# A helical minibinder on an archaeal DUF4062 protein

The surface this binder covers is built from helices near the two ends of an archaeal DUF4062 domain-containing protein. One part offers an isoleucine and phenylalanines among positively charged side chains, and the other offers serines, a glutamate, a phenylalanine and an arginine. The 68-residue binder lays its first helix across both, with its second helix alongside.

Target sequence: MEIQKRFSEFQRKKKESILAYKDKIHIVIYGAYNPPGERERLIKLRDRLKTDGYTNTAIVEEFSSSEGSGIPNLEKSLDCLEWADLNILVFTCRGKTGSVARELIHAIEDPKILWKSRIFEEIEKEIPAMETLLKEELSLERYSVTQVKRQDDEDLYEHVSSDVFLFFRKNIQKYVLRTNN

Starting binder: NLPPITYNQFILKFEDALDNLEIAVNMLKEHLESERAGDIEEFLEIIGLIIKALTDIVKTVEQYKRSQ

Co-folded model of the target and the binder:
């Protein structure tokens, strides 16, 4: 009776403590903004992660450059890869692979970025979104690429949110020491 | 006849069960270090929480294996 009440209270306190640090992780999502509709899928993913408590989740477009544009450019997105705590790279079947290829190459070539990067690829009828030649040129079989169903925002979110939570839990000590911002 | 679960659902269930095990083990440690260390009824209740958490871990693993 009293033991069960104490157990329930510790469960609540542990969940609240874990949730309190979710707003300290900076997550950036990378993906194609073309053709029309692709940007909205990235925004939807961002908003769902924010609802999960990762309130510092963003897409690259949200970051300003010194040149004063809201449109992502190459230097801005590469700066985001280094700055973010966790990078989510999304390759969709409809999105142009070249739109995110530079970010992928940069992440793979730098271990300081690769360890905090997660790569997601749509697949339809065993045809993946990323071109075979790109995968072979980058030796991507050495890296974990998570495959998700084509045009299935729920499947994408389920795989991304799982990887985000696992990454957050494994690295929570780094965020505990971050300033009270 | 457990329903199938996704990888995401498995990870969430598995981590929840591990958190519960940790909590129950810490409660046992506190009990054994307290003046109530001889309270058999309290001891057994905490052991019950540990067994429940371990059972949940096993059930979650079995549920995921059957979903493969």

All structures here are models, and every gain, loss or tie in binding is computed rather than measured. Each variant is built on the working design, the best so far, and compared with it.

## The edges of the interface

Glu30Asp leaves predicted affinity about where it was. The binder's Glu30 forms a salt bridge with target Arg6, while the shorter aspartate holds no lasting contact. That bridge appears dispensable, and the working design keeps Glu30.

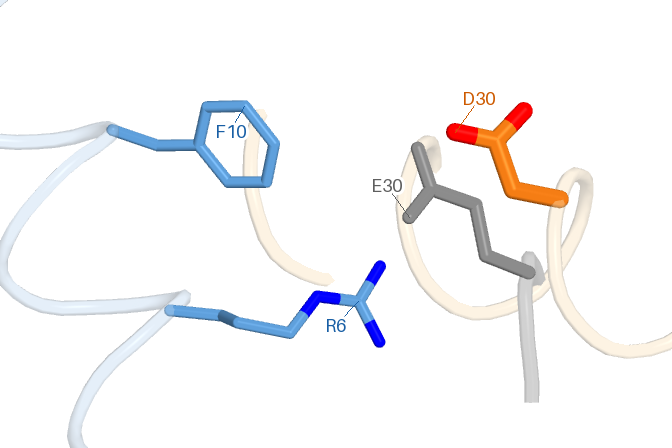
Glu30Asp beside target Arg6 and Phe10, with the old side chain in gray, the new one in orange and target residues in blue. In every panel, a dashed line is a polar contact in that particular model; only those that persist from model to model count as bonds in the text.

With Leu2Glu, predicted affinity rises sharply. Neither side chain at this loop position keeps contact with the target. Elsewhere, binder Ile11 gains contact with target Phe165 and binder Asn8 stops resting against target Glu158, but the contacts do not clearly explain so large a gain. Glu2 joins the working design.

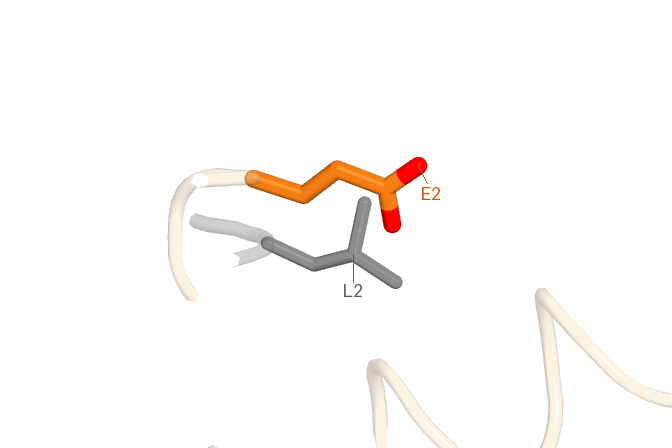
Leu2Glu, with the old binder laid onto the new pose and no target residue near enough to draw.

The pair Asn8Leu and Gln63Trp ranks higher. On the first helix, Asn8 hydrogen-bonds to target Glu158, Ser161 and Ser162, whereas leucine lies against the serines. Position 63, on the second helix, stays clear of the target before and after. Nonpolar packing may serve better than hydrogen bonds that compete with water, but neither edit is tested alone. Both carry forward.

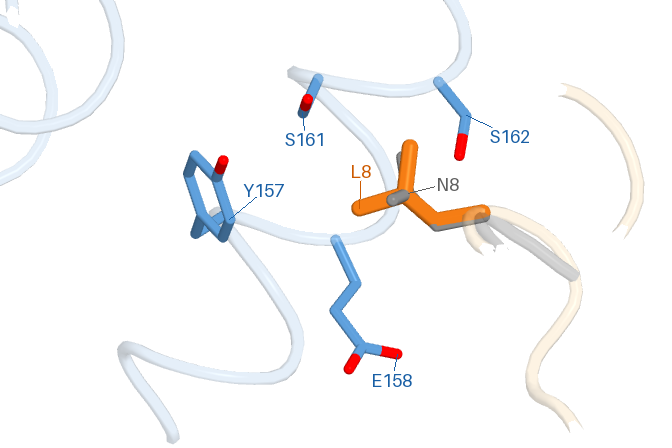
Asn8Leu with target Tyr157, Glu158, Ser161 and Ser162.

## Around the target's Ile3, Arg6 and Phe7

Met27Trp is strongly disfavored by the calculation. The binder's Met27 nestles among target Ile3, Arg6, Phe7 and Phe10, and with tryptophan the model finds no reliable placement for the binder. A flexible methionine probably fits a space that a broad, rigid ring cannot.

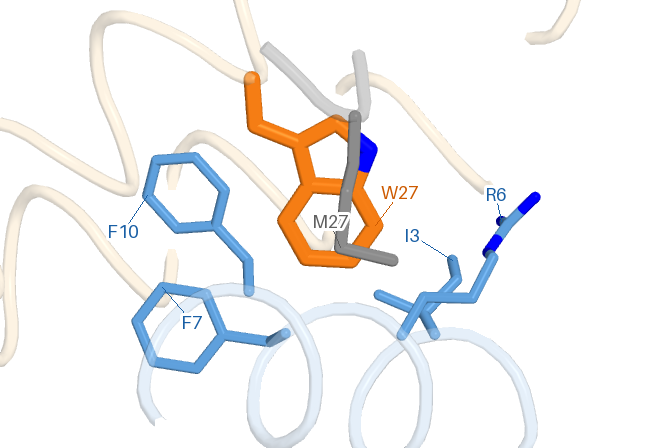
Met27Trp among target Ile3, Arg6, Phe7 and Phe10.

Arg36Val ranks about level with the working design. The binder's loop residue Arg36 sits near target Arg6, a pairing of like charges. Valine removes that encounter and makes no contact of its own, while binder Thr6 gains a hydrogen bond to target Glu158. Any repulsion seems to cost little, and Arg36 stays.

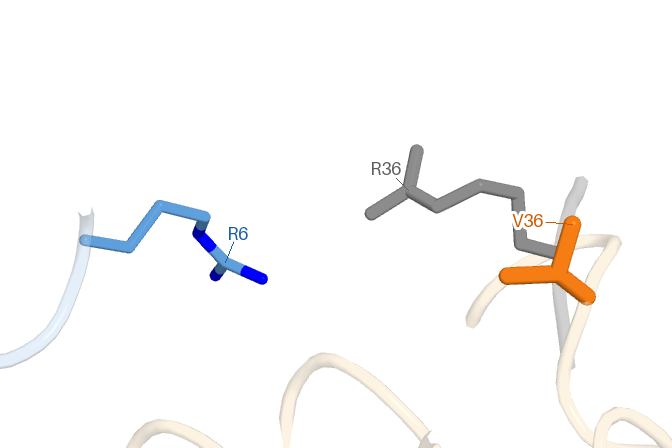
Arg36Val near target Arg6.

Predicted affinity falls steeply with Asn20His. On the first helix, Asn20 touches target Phe7 and hydrogen-bonds to target Gln11. The histidine variant has no dependable binding pose, so the cause is uncertain, though a stiff ring close to the backbone may fit poorly here.

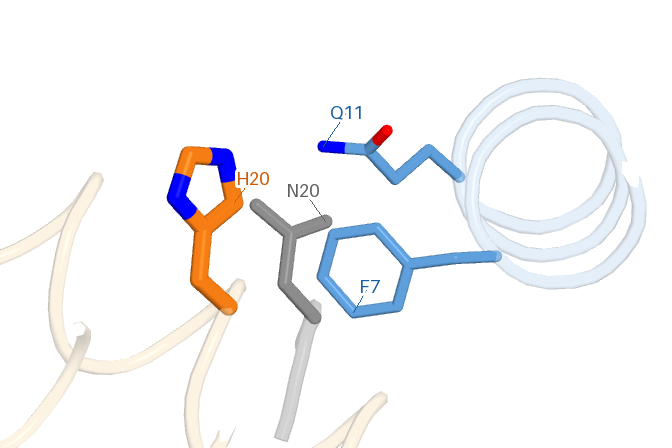
Asn20His beside target Phe7 and Gln11.

Glu45Lys ranks far lower. Glu45, on the second helix, leans against target Ile3. Lysine loses that contact, the binder shifts, and its Ile11 parts from target Ser162. Reversing a negative charge near such a positive stretch of the target may contribute.

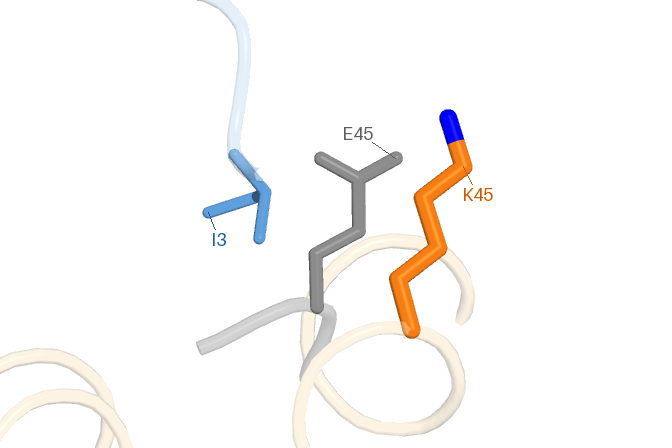
Glu45Lys near target Ile3.

## Along the binder's first helix

Together, Leu8Glu and Ile23Met lower predicted affinity substantially. Leu8 covers target Ser161 and Ser162, and Ile23 sits against target Phe7, Phe10 and Gln11; the variant cannot be placed with confidence. Glutamate would bring a negative charge near target Glu158, and methionine gives up isoleucine's branched shape. Either or both could be responsible.

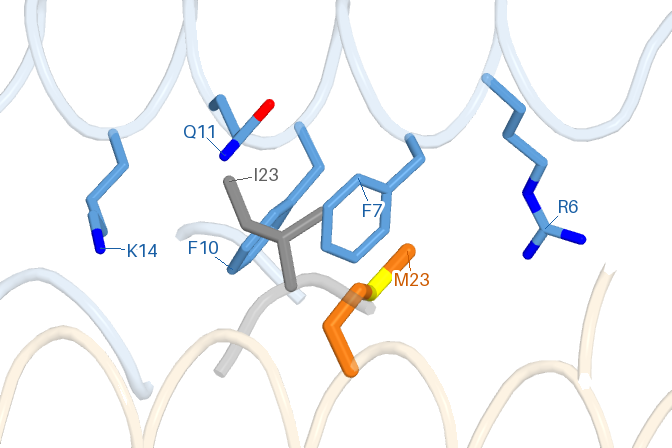
Ile23Met with target Arg6, Phe7, Phe10, Gln11 and Lys14.

The calculation heavily disfavors Asp19Asn. The binder's Asp19 touches target Lys14 and forms a salt bridge with target Arg169. Asparagine still touches Lys14 and hydrogen-bonds to it, but the bridge is gone, as is the contact between binder Ile11 and target Ser162. Since the side chains are nearly the same size, the negative charge is probably what matters.

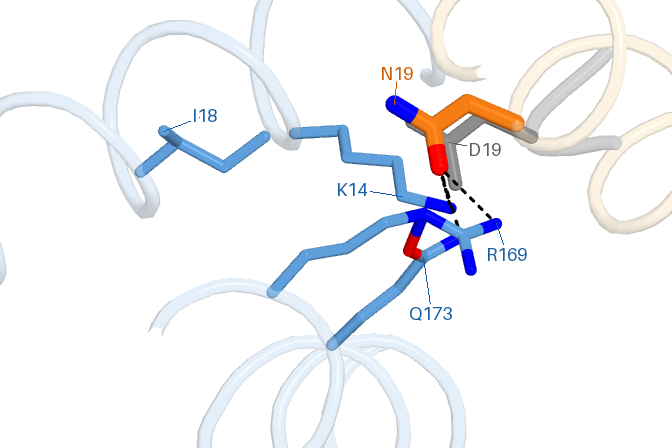
Asp19Asn with target Lys14, Ile18, Arg169 and Gln173.

Combining Glu22Arg with Met27Arg sends predicted affinity far down. The edits replace the binder's salt-bridge partner for target Lys14 and the methionine beside target Ile3, Arg6, Phe7 and Phe10, and no trustworthy pose emerges. Both add positive charge facing a positive surface, a plausible cause that cannot be pinned on either one.

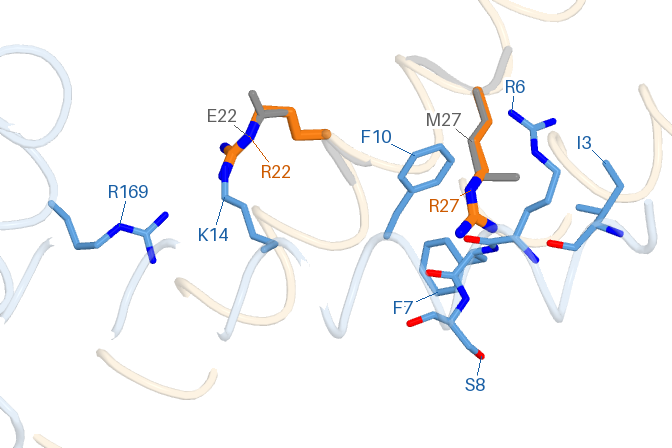
Glu22Arg and Met27Arg, laid onto the earlier design's pose, with target Ile3, Arg6, Phe7, Ser8, Phe10, Lys14 and Arg169.

Glu15Phe is favored by the calculation. The binder's Glu15 touches target Phe165 and forms a salt bridge with target Arg169. Phenylalanine gives up the bridge but lies against Phe165, Leu166 and Arg169. An aromatic ring likely suits this largely nonpolar patch, and binder Asp19 remains to pair with the arginine. Phe15 enters the working design.

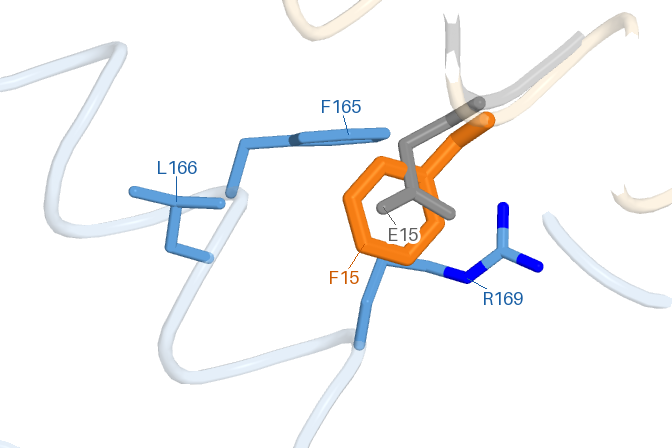
Glu15Phe against target Phe165, Leu166 and Arg169.

Asn20Arg makes no real difference to the ranking. Arginine loses the hydrogen bond to target Gln11 but rests against both that residue and Phe7. Size alone therefore seems not to explain the histidine result: a flexible chain may adapt where a ring cannot. Asn20 is retained.

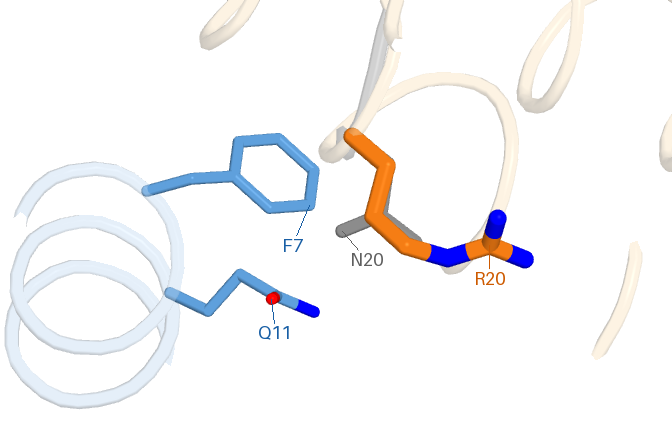
Asn20Arg beside target Phe7 and Gln11.

## Where both binder helices meet the target

For Leu49Ser, predicted affinity falls a long way. Leu49 reaches from the second helix to target Phe7, a contact the small, polar serine loses. Target Arg6 also switches its salt bridge from binder Glu30 to Glu42. The loss suggests that Phe7 needs nonpolar cover from this side.

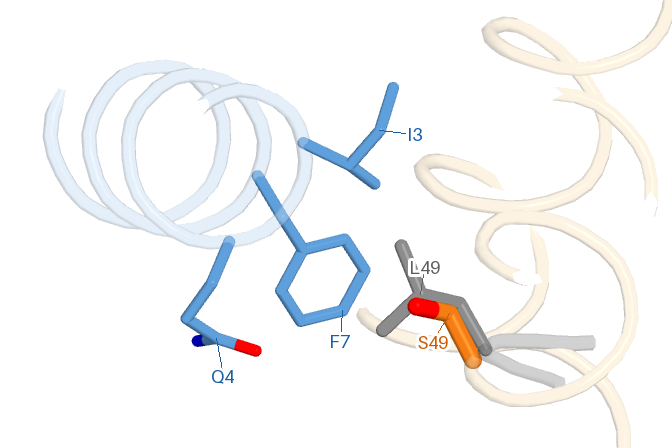
Leu49Ser with target Ile3, Gln4 and Phe7.

Ile23Phe ranks much lower. The ring keeps isoleucine's contacts with target Phe7 and Phe10 but not with Gln11. Neighbors are disturbed too: binder Asn20 loses its hydrogen bond to Gln11, Glu22 its bridge to Lys14, and Met27 its contact with Phe7. New bridges from binder Asp16 and Asp19 to target Lys14, and a hydrogen bond from binder Thr6 to target Glu158, do not compensate. The ring probably crowds a closely fitted site.

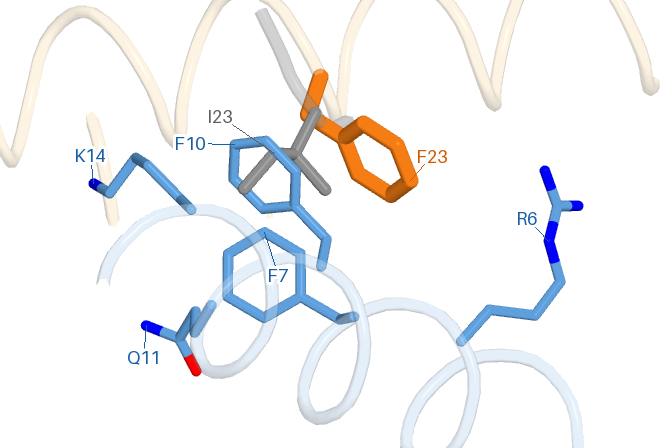
Ile23Phe among target Arg6, Phe7, Phe10, Gln11 and Lys14.

Glu22Trp with Met27Lys is strongly disfavored by the calculation. The binder loses the acid that pairs with target Lys14 and gains a charge where methionine met the target's nonpolar cluster, and its pose becomes uncertain. The effects cannot be separated, although every variant that replaces Met27 ranks far lower.

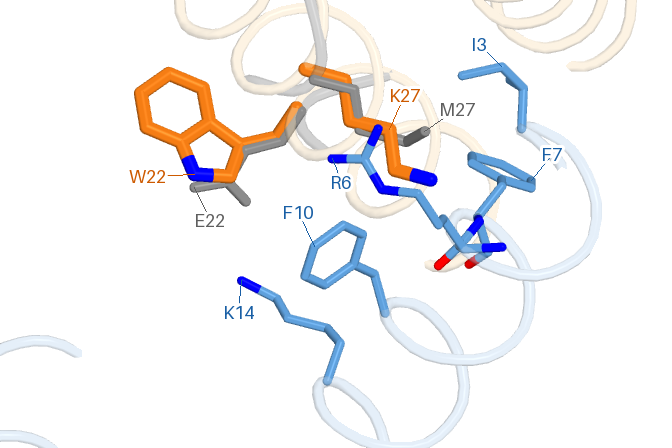
Glu22Trp and Met27Lys, laid onto the earlier design's pose, with target Ile3, Arg6, Phe7, Phe10 and Lys14.

Predicted affinity holds steady with Glu42Asp. Both acids touch target Ile3 from the second helix, so the shorter one seems to do the same job. The working design keeps Glu42.

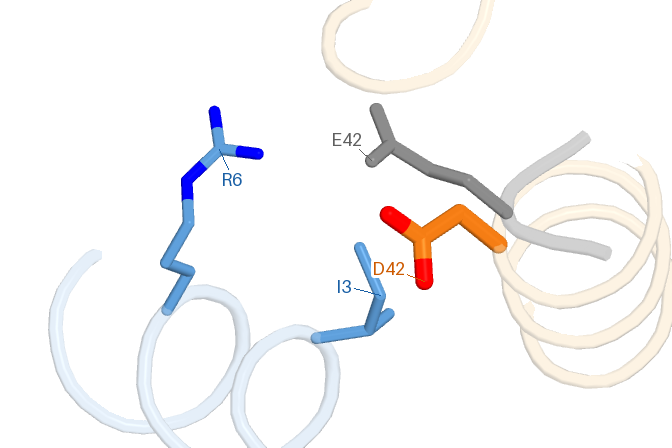
Glu42Asp near target Ile3 and Arg6.

## The full interface

The best design carries Leu2Glu, Asn8Leu, Glu15Phe and Gln63Trp. It ranks far higher than the start, and its interface is predicted with confidence.

Final binder: NEPPITYLQFILKFFDALDNLEIAVNMLKEHLESERAGDIEEFLEIIGLIIKALTDIVKTVEWYKRSQ

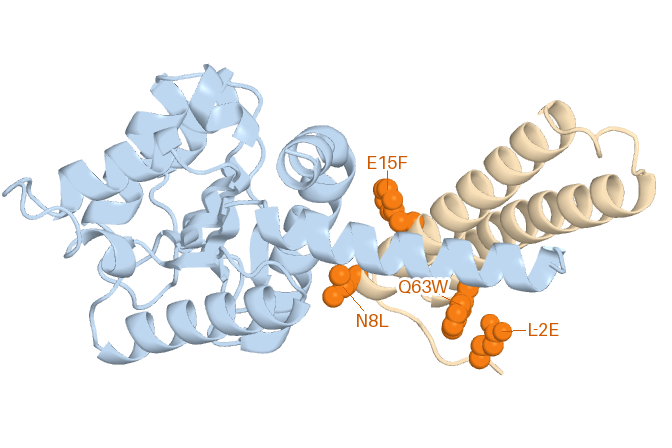
The final complex, with the target in pale blue, the binder in pale orange and the side chains that differ from the start as orange spheres.

The predictions favor nonpolar cover for two patches on this target. Around its Ile3, Phe7 and Phe10, that means binder Ile23, Met27 and Leu49, with Ile46 alongside. Across its Ser162, Phe165 and Leu166, it means an aromatic ring at binder position 15, accompanied by Tyr7, Leu8, Ile11 and Leu12.

They also favor acids at binder positions 19 and 45, and perhaps at 22, which changed only in paired edits. Glu2 is strongly favored for reasons the contacts leave unclear. Position 20 accepts asparagine or arginine, and positions 30, 36 and 42 tolerate the substitutions tried.

The changes to avoid, by these predictions, are bulky rings at binder positions 23 and 27, histidine at 20, a small polar residue at 49, and the loss or reversal of negative charge at 19 and 45.